Student: How does a nanobody grip a surface made largely of exposed strands, where water competes for every hydrogen bond? The target is a CUB domain of human cubilin: CGGELSGATGSFSSPGFPNRYPPNKECIWYIRTDPGSSIQLTIHDFDVEYHSRCNFDVLEIYGGPDFHSPRIAQLCTQRSPENPMQVSSTGNELAIRFKTDLSINGRGFNASWQAV

The starting nanobody is: EVQLLESGGGEVQPGGSLRLSCAASGFTFSDYLMSWYRQAPGKQREWVSTIFTNGGTFYAESVKGRFTISRDNAKNTLYLQMSSLRAEDTAVYYCAALDSRPRGGRPSYRNGKYYWGQGTLVTVKP

The predicted pose of the binder on its target:
């Protein structure tokens, strides 16, 4: 799971989506679009088992090339498909981390991006 | 003001095909990300496919290779060509539009606001 992603559009998902995601994983994606562009990321489906304070299963999105960049979003609460999350950057790079614990697993997530 | 009207649903045998359409009005169609969702009885509404303003397409794994999303910006119409239909594809299919116009300023996140159609029923007989 994870990898380096580029181009004007693309998609990625948790391992096993739409089946249950595995415990004890850390998936890392780096998205890079053409210089001068920004990124609009849409999370279409997010079914991650909730636990308070985001201490277990979490999806984090950073607005830059690495995890020293500012964190734009932290998602750890199940969302209905009718309420997608949109994430916008100002630069052409995102760093994304999906980290899972031993908790009961949901279906995970599916996301796509577009350079704007 | 914003209207999305789905059509093309109906009954079909397993392995069959249908083409869904969604006529849009009340907004600048070419500025919107367009999606199909579906809801089977007693289940949550689930994402099926998305087409971006630049024409890029993405699909849920359960429909990849069987469904094709497309748009005609001149006709303000979204399409879903469905083939190799299975009983588990039985659902009400909803057209959805999401404002994807560029936003200046800071990095941000927000709840997206979909505009929804009323849905069209697809029934795949057992």
């Amino acid at each position: 799971c994870g990898g380096e992603l580029s181009g004007a559009t693309g998609s990625f998902s948790s391992p096993g989506f739409p089946n249950r995601y595995p415990p004890n994983k850390e998936c890392i994606w780096y998205i890079r679009t053409d210089p001068g562009s920004s990124i609009q990321l849409t999370i279409h489906d997010f079914d991650v088992e909730y636990h308070s304070r985001c201490n277990f299963d979490v999806l984090e999105i950073y607005g830059g090339p690495d995890f020293h960049s500012p964190r734009i979003a932290q998602l750890c609460t199940q969302r209905s498909p009718e309420n997608p999350m949109q994430v916008s950057s100002t630069g052409n790079e995102l760093a994304i981390r999906f980290k899972t614990d031993l908790s009961i697993n949901g279906r995970g997530f599916n996301a796509s991006w577009q350079a704007v | 003001e914003v209207q999305l009207l789905e059509s093309g649903g109906g009954e079909v045998q397993p392995g069959g095909s249908l083409r869904l359409s969604c006529a849009a009005s009340g907004f600048t169609f070419s500025d919107y990300l367009m999606s199909w969702y579906r809801q089977a009885p007693g289940k949550q509404r689930e994402w099926v496919s998305t087409i971006f303003t630049n024409g890029g397409t993405f699909y849920a794994e359960s429909v990849k290779g069987r469904f094709t999303i497309s748009r005609d910006n001149a006709k303000n119409t979204l399409y879903l060509q469905m083939s190799s239909l299975r009983a588990e594809d039985t659902a009400v299919y909803y057209c959805a539009a999401l404002d994807s116009r560029p936003r200046g300023g800071r990095p941000s996140y927000r709840n997206g606001k979909y505009y929804w159609g009323q849905g069209t029923l697809v029934t795949v007989k057992p």

Tutor: It must repay the cost of displacing that water through fit and chemistry. Every structure and outcome here is a model prediction, and experiments might disagree. Numbering runs sequentially along each chain rather than following an antibody scheme.

Student: The first candidate combines R110Y and N111I in CDR3. Binder Arg110 hydrogen-bonds to target Gln86, and binder Asn111 to target Arg79. Do these mutations help or harm?

Tutor: They help predicted binding, so this becomes the working design. Binder Tyr110 keeps the backbone pairing with target Gln86 and bonds to Gln40, while binder Ile111 rests against target Asn83. This comparison cannot divide the credit.

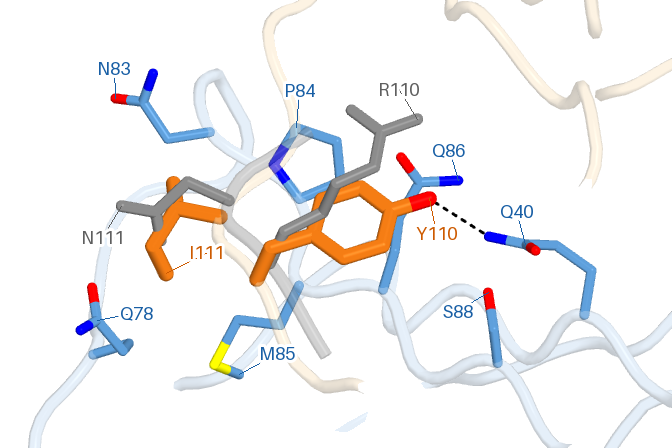
R110Y and N111I near target Gln40, Asn83 and Gln86, with old side chains gray, new ones orange and target residues blue. These views use one predicted model apiece and draw its polar contacts as dashes; the text follows the consensus of the predictions, so the two can differ.

Student: Binder Leu98 lies against target Pro84 and Gln86. Is binding preserved, improved or reduced following L98Q?

Tutor: Reduced in the prediction, so leucine stays. Glutamine bonds to target Thr42 but leaves Pro84. The new bond probably cannot repay the lost nonpolar contact.

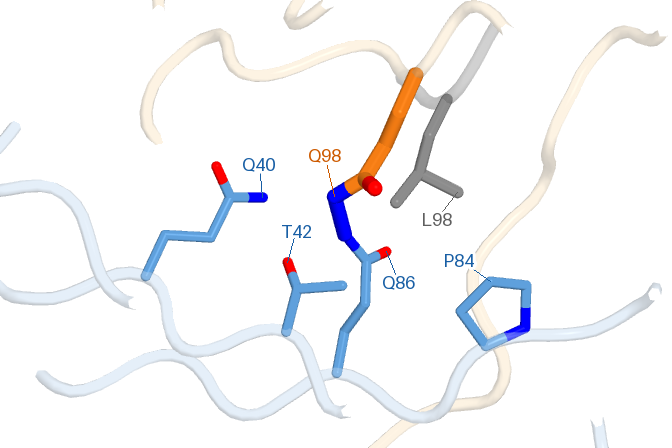
L98Q near target Thr42, Pro84 and Gln86.

Student: In CDR2, Thr53 bonds to target Gln114 through backbone and side chain. Would T53Y hold on more firmly?

Tutor: No, about as firmly, as modelled, and it is not kept. Tyrosine loses those bonds and only grazes target Gln40. The contacts don't explain why this costs so little.

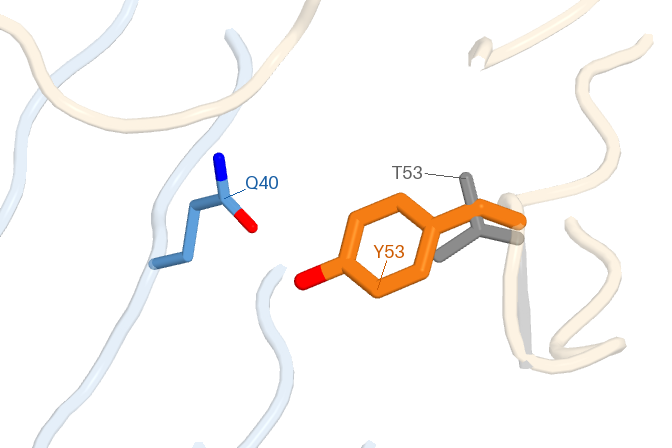
T53Y near target Gln40, with the old binder laid onto the new pose.

Student: Binder Tyr109 nestles among target Ala73, Leu75, Met85 and Val87. Which direction does binding move with Y109K?

Tutor: Downward, by prediction, so tyrosine stays. The lysine cannot be placed reliably, but a charged tip plausibly suits this hydrophobic patch poorly.

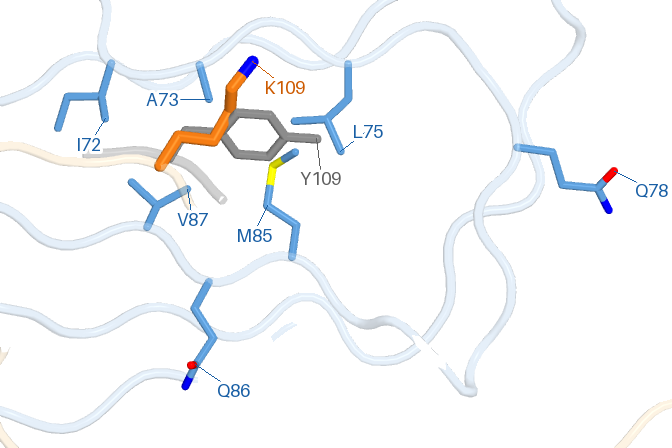
Y109K near target Ala73, Leu75, Met85 and Val87.

Student: In CDR2, Phe52 covers target Ser112, Trp113 and Gln114. Does F52L strengthen or weaken the complex?

Tutor: It strengthens the modelled complex and is carried forward. Leucine touches target Thr9 and Gln114. Elsewhere, binder Leu33 meets target Thr42 and His44, and binder Tyr37 bonds to the His44 backbone, although binder Thr53 loses its backbone bond. A smaller side chain may let the surrounding surface settle closer.

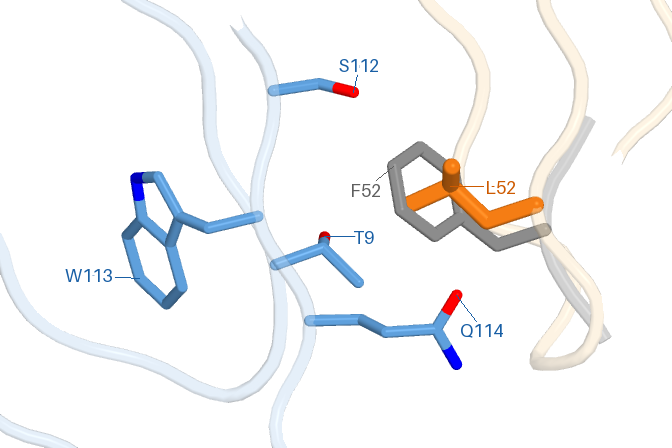
F52L near target Thr9, Ser112, Trp113 and Gln114.

Student: Binder Ser100 just brushes target Gln40 and Gln86, while binder Tyr114 touches target Pro84 and pairs backbones with Glu82. Would S100L with Y114L raise or lower binding?

Tutor: Lower it, the prediction says, so neither is kept. Binder Leu100 contacts target Gln40, and binder Leu114 contacts target Glu82 and Pro84 without the backbone bond. That loss, or leucine covering polar groups, could be responsible.

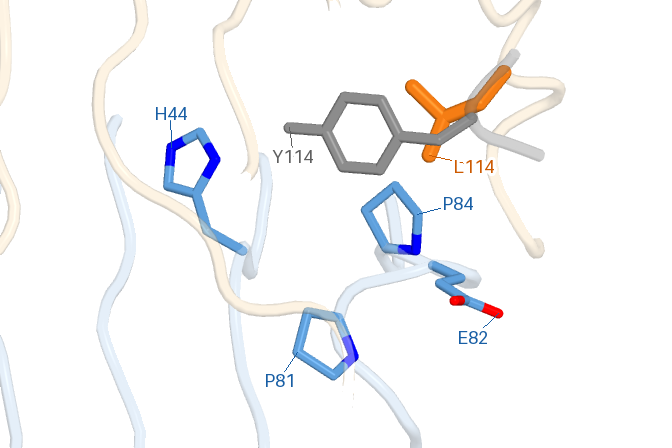
Y114L near target Glu82 and Pro84.

Student: Binder Ile111 leans on target Asn83, and Ser100 still makes only glancing contact. Does S100G with I111T help or harm?

Tutor: Neither, really, as computed, and the working design stands. Glycine skims target Gln40, while threonine keeps target Asn83 and bonds to Arg79. Binder Leu33 loses its contacts, so gains and losses may cancel.

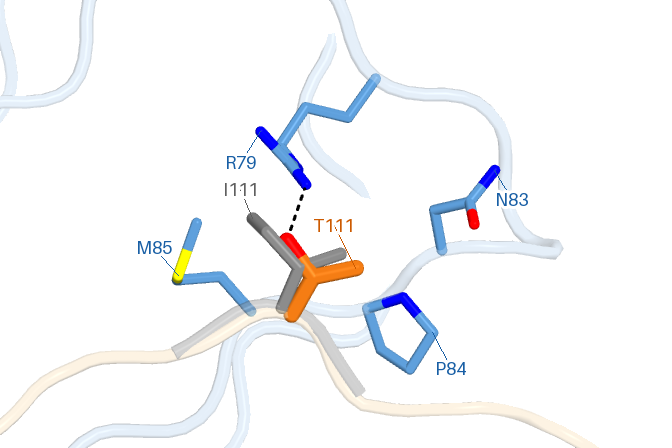
I111T near target Arg79 and Asn83.

Student: Binder Tyr110 bonds to target Gln40 and pairs backbones with Gln86. Is binding preserved, improved or reduced by the reversal Y110R?

Tutor: Preserved in the model, and tyrosine stays. Arginine keeps the pairing and trades the Gln40 bond for another to Gln86. This hints that N111I mattered more in the first candidate, though the background has since changed.

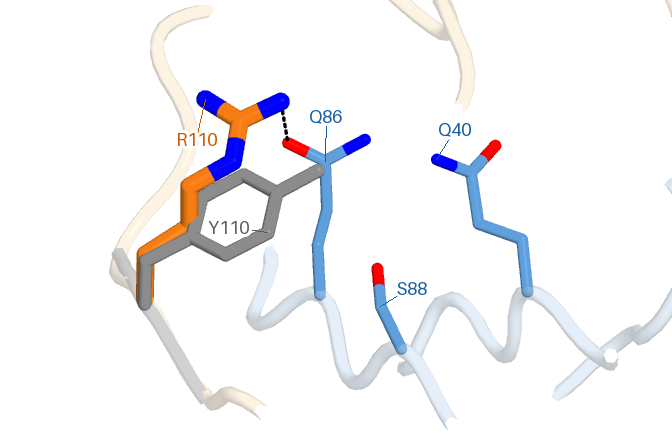
Y110R near target Gln40, Gln86 and Ser88.

Student: Would Y110I, replacing that same tyrosine beside target Gln40 and Gln86, give a firmer hold?

Tutor: No, the predicted hold is about the same, so it is set aside. Isoleucine retains only the backbone pairing, which suggests the side-chain contacts here are dispensable.

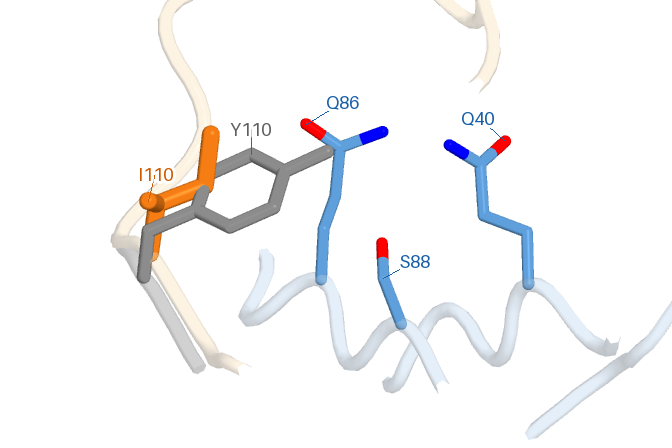
Y110I near target Gln40, Gln86 and Ser88.

Student: Binder Ser108 pairs backbones with target Ser88. Which way does binding move with S108L?

Tutor: Nowhere; the prediction stays flat, and serine remains. Leucine makes the same bond, which needs only main-chain atoms and so probably tolerates the swap.

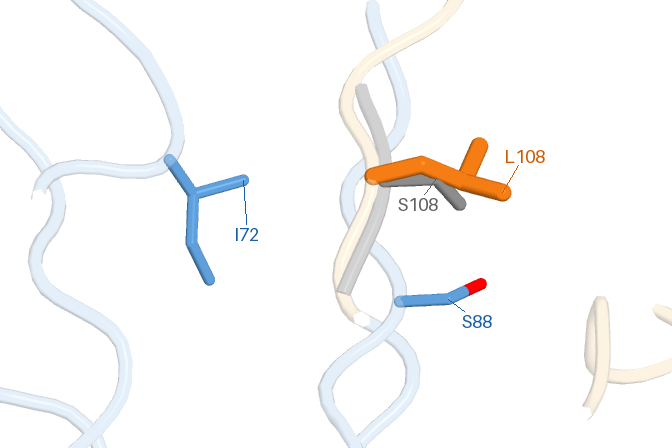
S108L near target Ile72 and Ser88.

Student: Back at binder Tyr110, bonded to target Gln40 and Gln86, does Y110H strengthen or weaken the complex?

Tutor: It does neither in the model and is not adopted. Histidine gives up Gln40 but bonds to Gln86 and lies against it. Every variant here keeps the backbone pairing, apparently the part that counts.

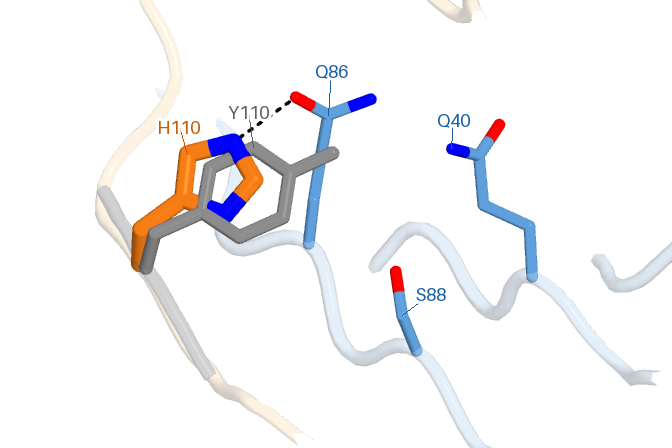
Y110H near target Gln40, Gln86 and Ser88.

Student: In CDR2, Phe58 lies across target Thr9, Gly10, Ser11 and Ser112. Would F58Y be expected to raise or lower binding?

Tutor: Lower it, most likely, so phenylalanine stays. Tyrosine keeps Ser11 and Ser112 but loses Thr9 and Gly10. Accommodating the hydroxyl may shift the ring off that stretch of strand.

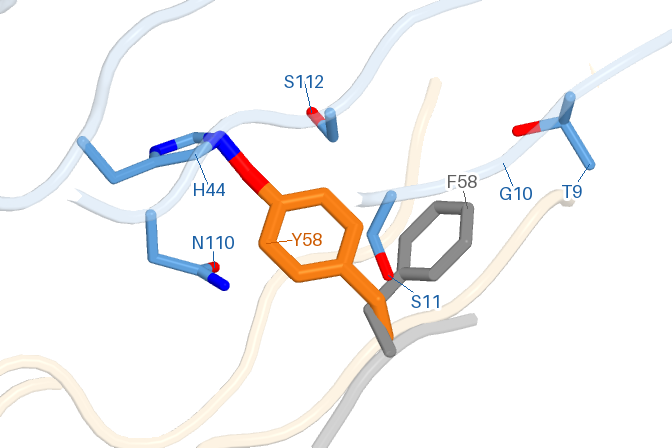
F58Y near target Thr9, Gly10, Ser11 and Ser112.

Student: Binder Ser100 scarcely reaches target Gln40 and Gln86. Tell me plainly whether S100N helps or harms.

Tutor: It helps predicted binding and joins the working design. Asparagine hydrogen-bonds to target Gln40, Thr42, Gln86 and Gln114. Its amide reaches farther than serine and both donates and accepts, which likely suits this polar cluster. Binder Thr53 also regains its backbone bond, and binder Asn54 bonds to the backbone of target Ala8.

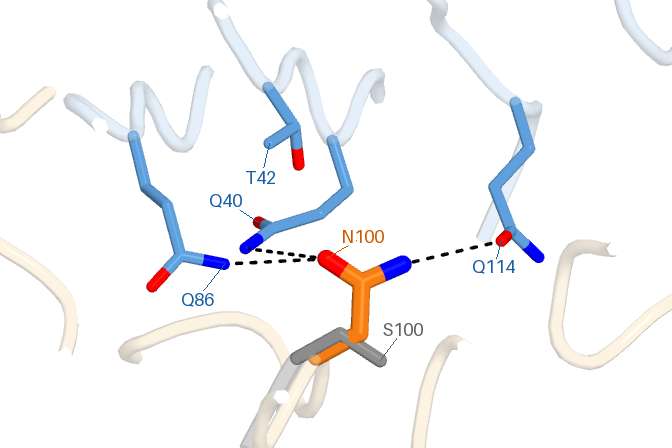
S100N near target Gln40, Thr42, Gln86 and Gln114.

Student: With binder Asn100 in that network and Ser108 paired with target Ser88, how does binding fare after N100H plus S108L?

Tutor: It is predicted to fall, so both are dropped. Histidine touches target Gln40 but bonds only to Gln114, and supporting bonds from binder Thr53, Asn54 and Asp99 disappear. Leucine keeps its pairing and adds target Ile72. Since S108L alone was neutral earlier, the bulky histidine is the likelier cause.

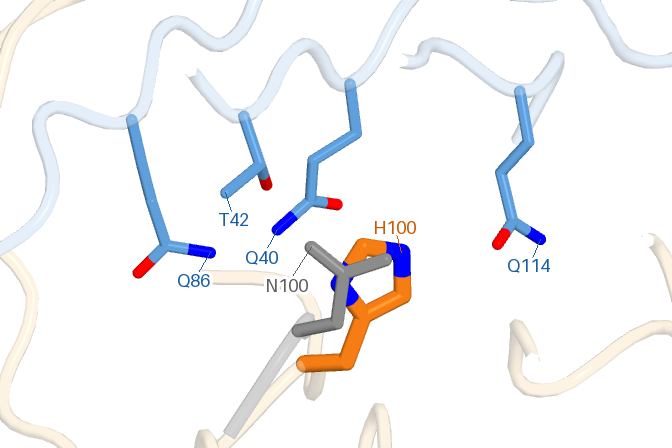
N100H near target Gln40, Thr42, Gln86 and Gln114.

Student: Binder Arg103 bonds through its backbone to target Ser88. Binder Tyr114 now bonds to target His44 besides contacting Glu82 and Pro84. Would R103D with Y114F hold more firmly?

Tutor: No, far less firmly by prediction, and the working design stands. Neither new residue has a trustworthy position, so contacts cannot explain the drop. The charge reversal, the missing hydroxyl or both might matter.

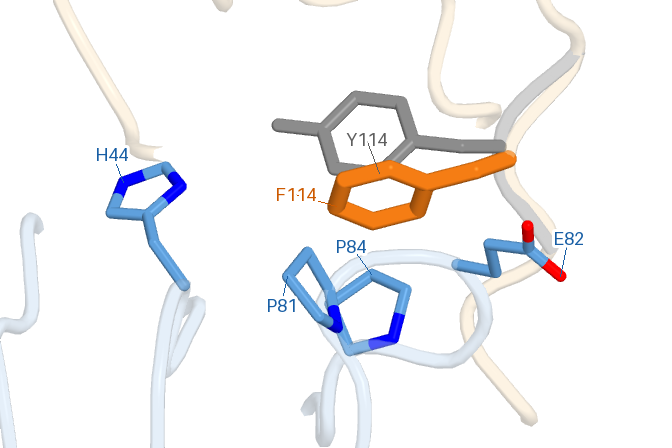
Y114F near target His44, Glu82 and Pro84, with the variant laid onto the earlier design's pose.

Student: Binder Asn100 still links target Gln40, Thr42, Gln86 and Gln114. Where does binding go with N100T?

Tutor: Downward in the model, so asparagine stays. Threonine merely brushes Gln40, Thr42 and Gln86, and the same supporting bonds vanish. Polarity alone seems insufficient without the amide's reach and geometry.

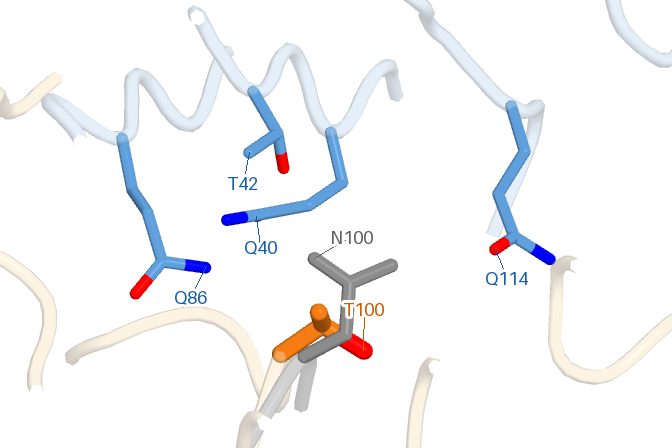
N100T near target Gln40, Thr42, Gln86 and Gln114.

Student: In CDR2, Thr50 sits against target His44. Does T50V strengthen or weaken the complex?

Tutor: It strengthens the predicted complex and is kept. Valine touches the same histidine, so the contacts offer no explanation. Replacing a hydroxyl with a methyl may make a similar shape cheaper to bury.

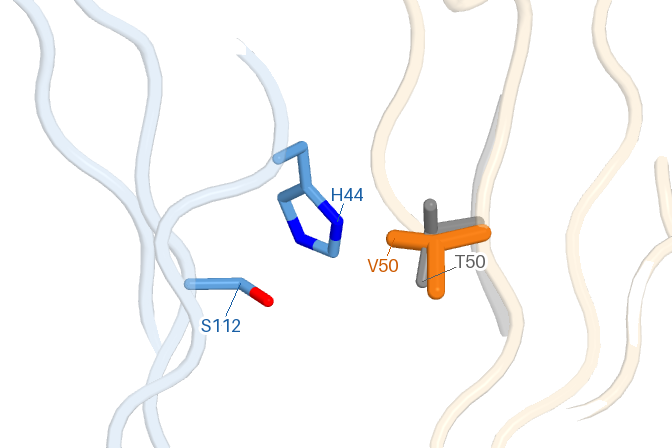
T50V near target His44 and Ser112.

Student: Which design comes out best overall?

Tutor: The one carrying T50V, F52L, S100N, R110Y and N111I. It is predicted to bind far better than the start, with moderate confidence in its interface: EVQLLESGGGEVQPGGSLRLSCAASGFTFSDYLMSWYRQAPGKQREWVSVILTNGGTFYAESVKGRFTISRDNAKNTLYLQMSSLRAEDTAVYYCAALDNRPRGGRPSYYIGKYYWGQGTLVTVKP

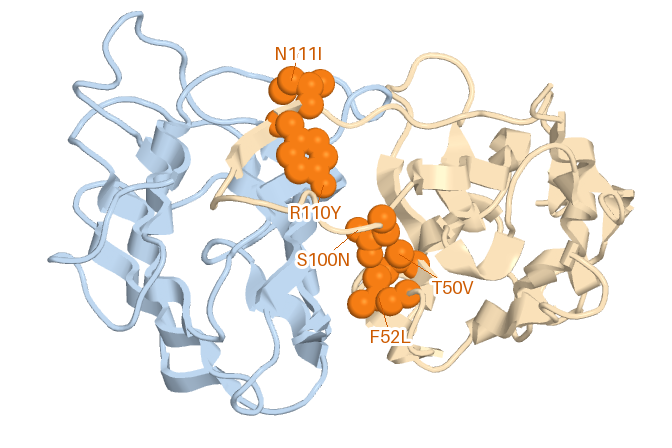
The final complex, with the target pale blue, the binder pale orange and side chains that differ from the start as orange spheres.

Student: So what does this target want from a binder?

Tutor: The predictions favor a CDR3 whose backbone pairs with target Glu82, Pro84, Gln86 and Ser88, with latitude in the side chains at binder positions 108 and 110. They favor binder Tyr109 on the hydrophobic patch, Leu98 against target Pro84, and an asparagine at binder position 100 among the target's glutamines. In CDR2, they prefer nonpolar Val50, Leu52 and Phe58.

On the binder, they disfavor lysine at 109, glutamine at 98, an added hydroxyl at 58 and giving up the amide at 100. Binder Arg103 and Tyr114 are also safer retained, though that evidence comes only from paired mutations.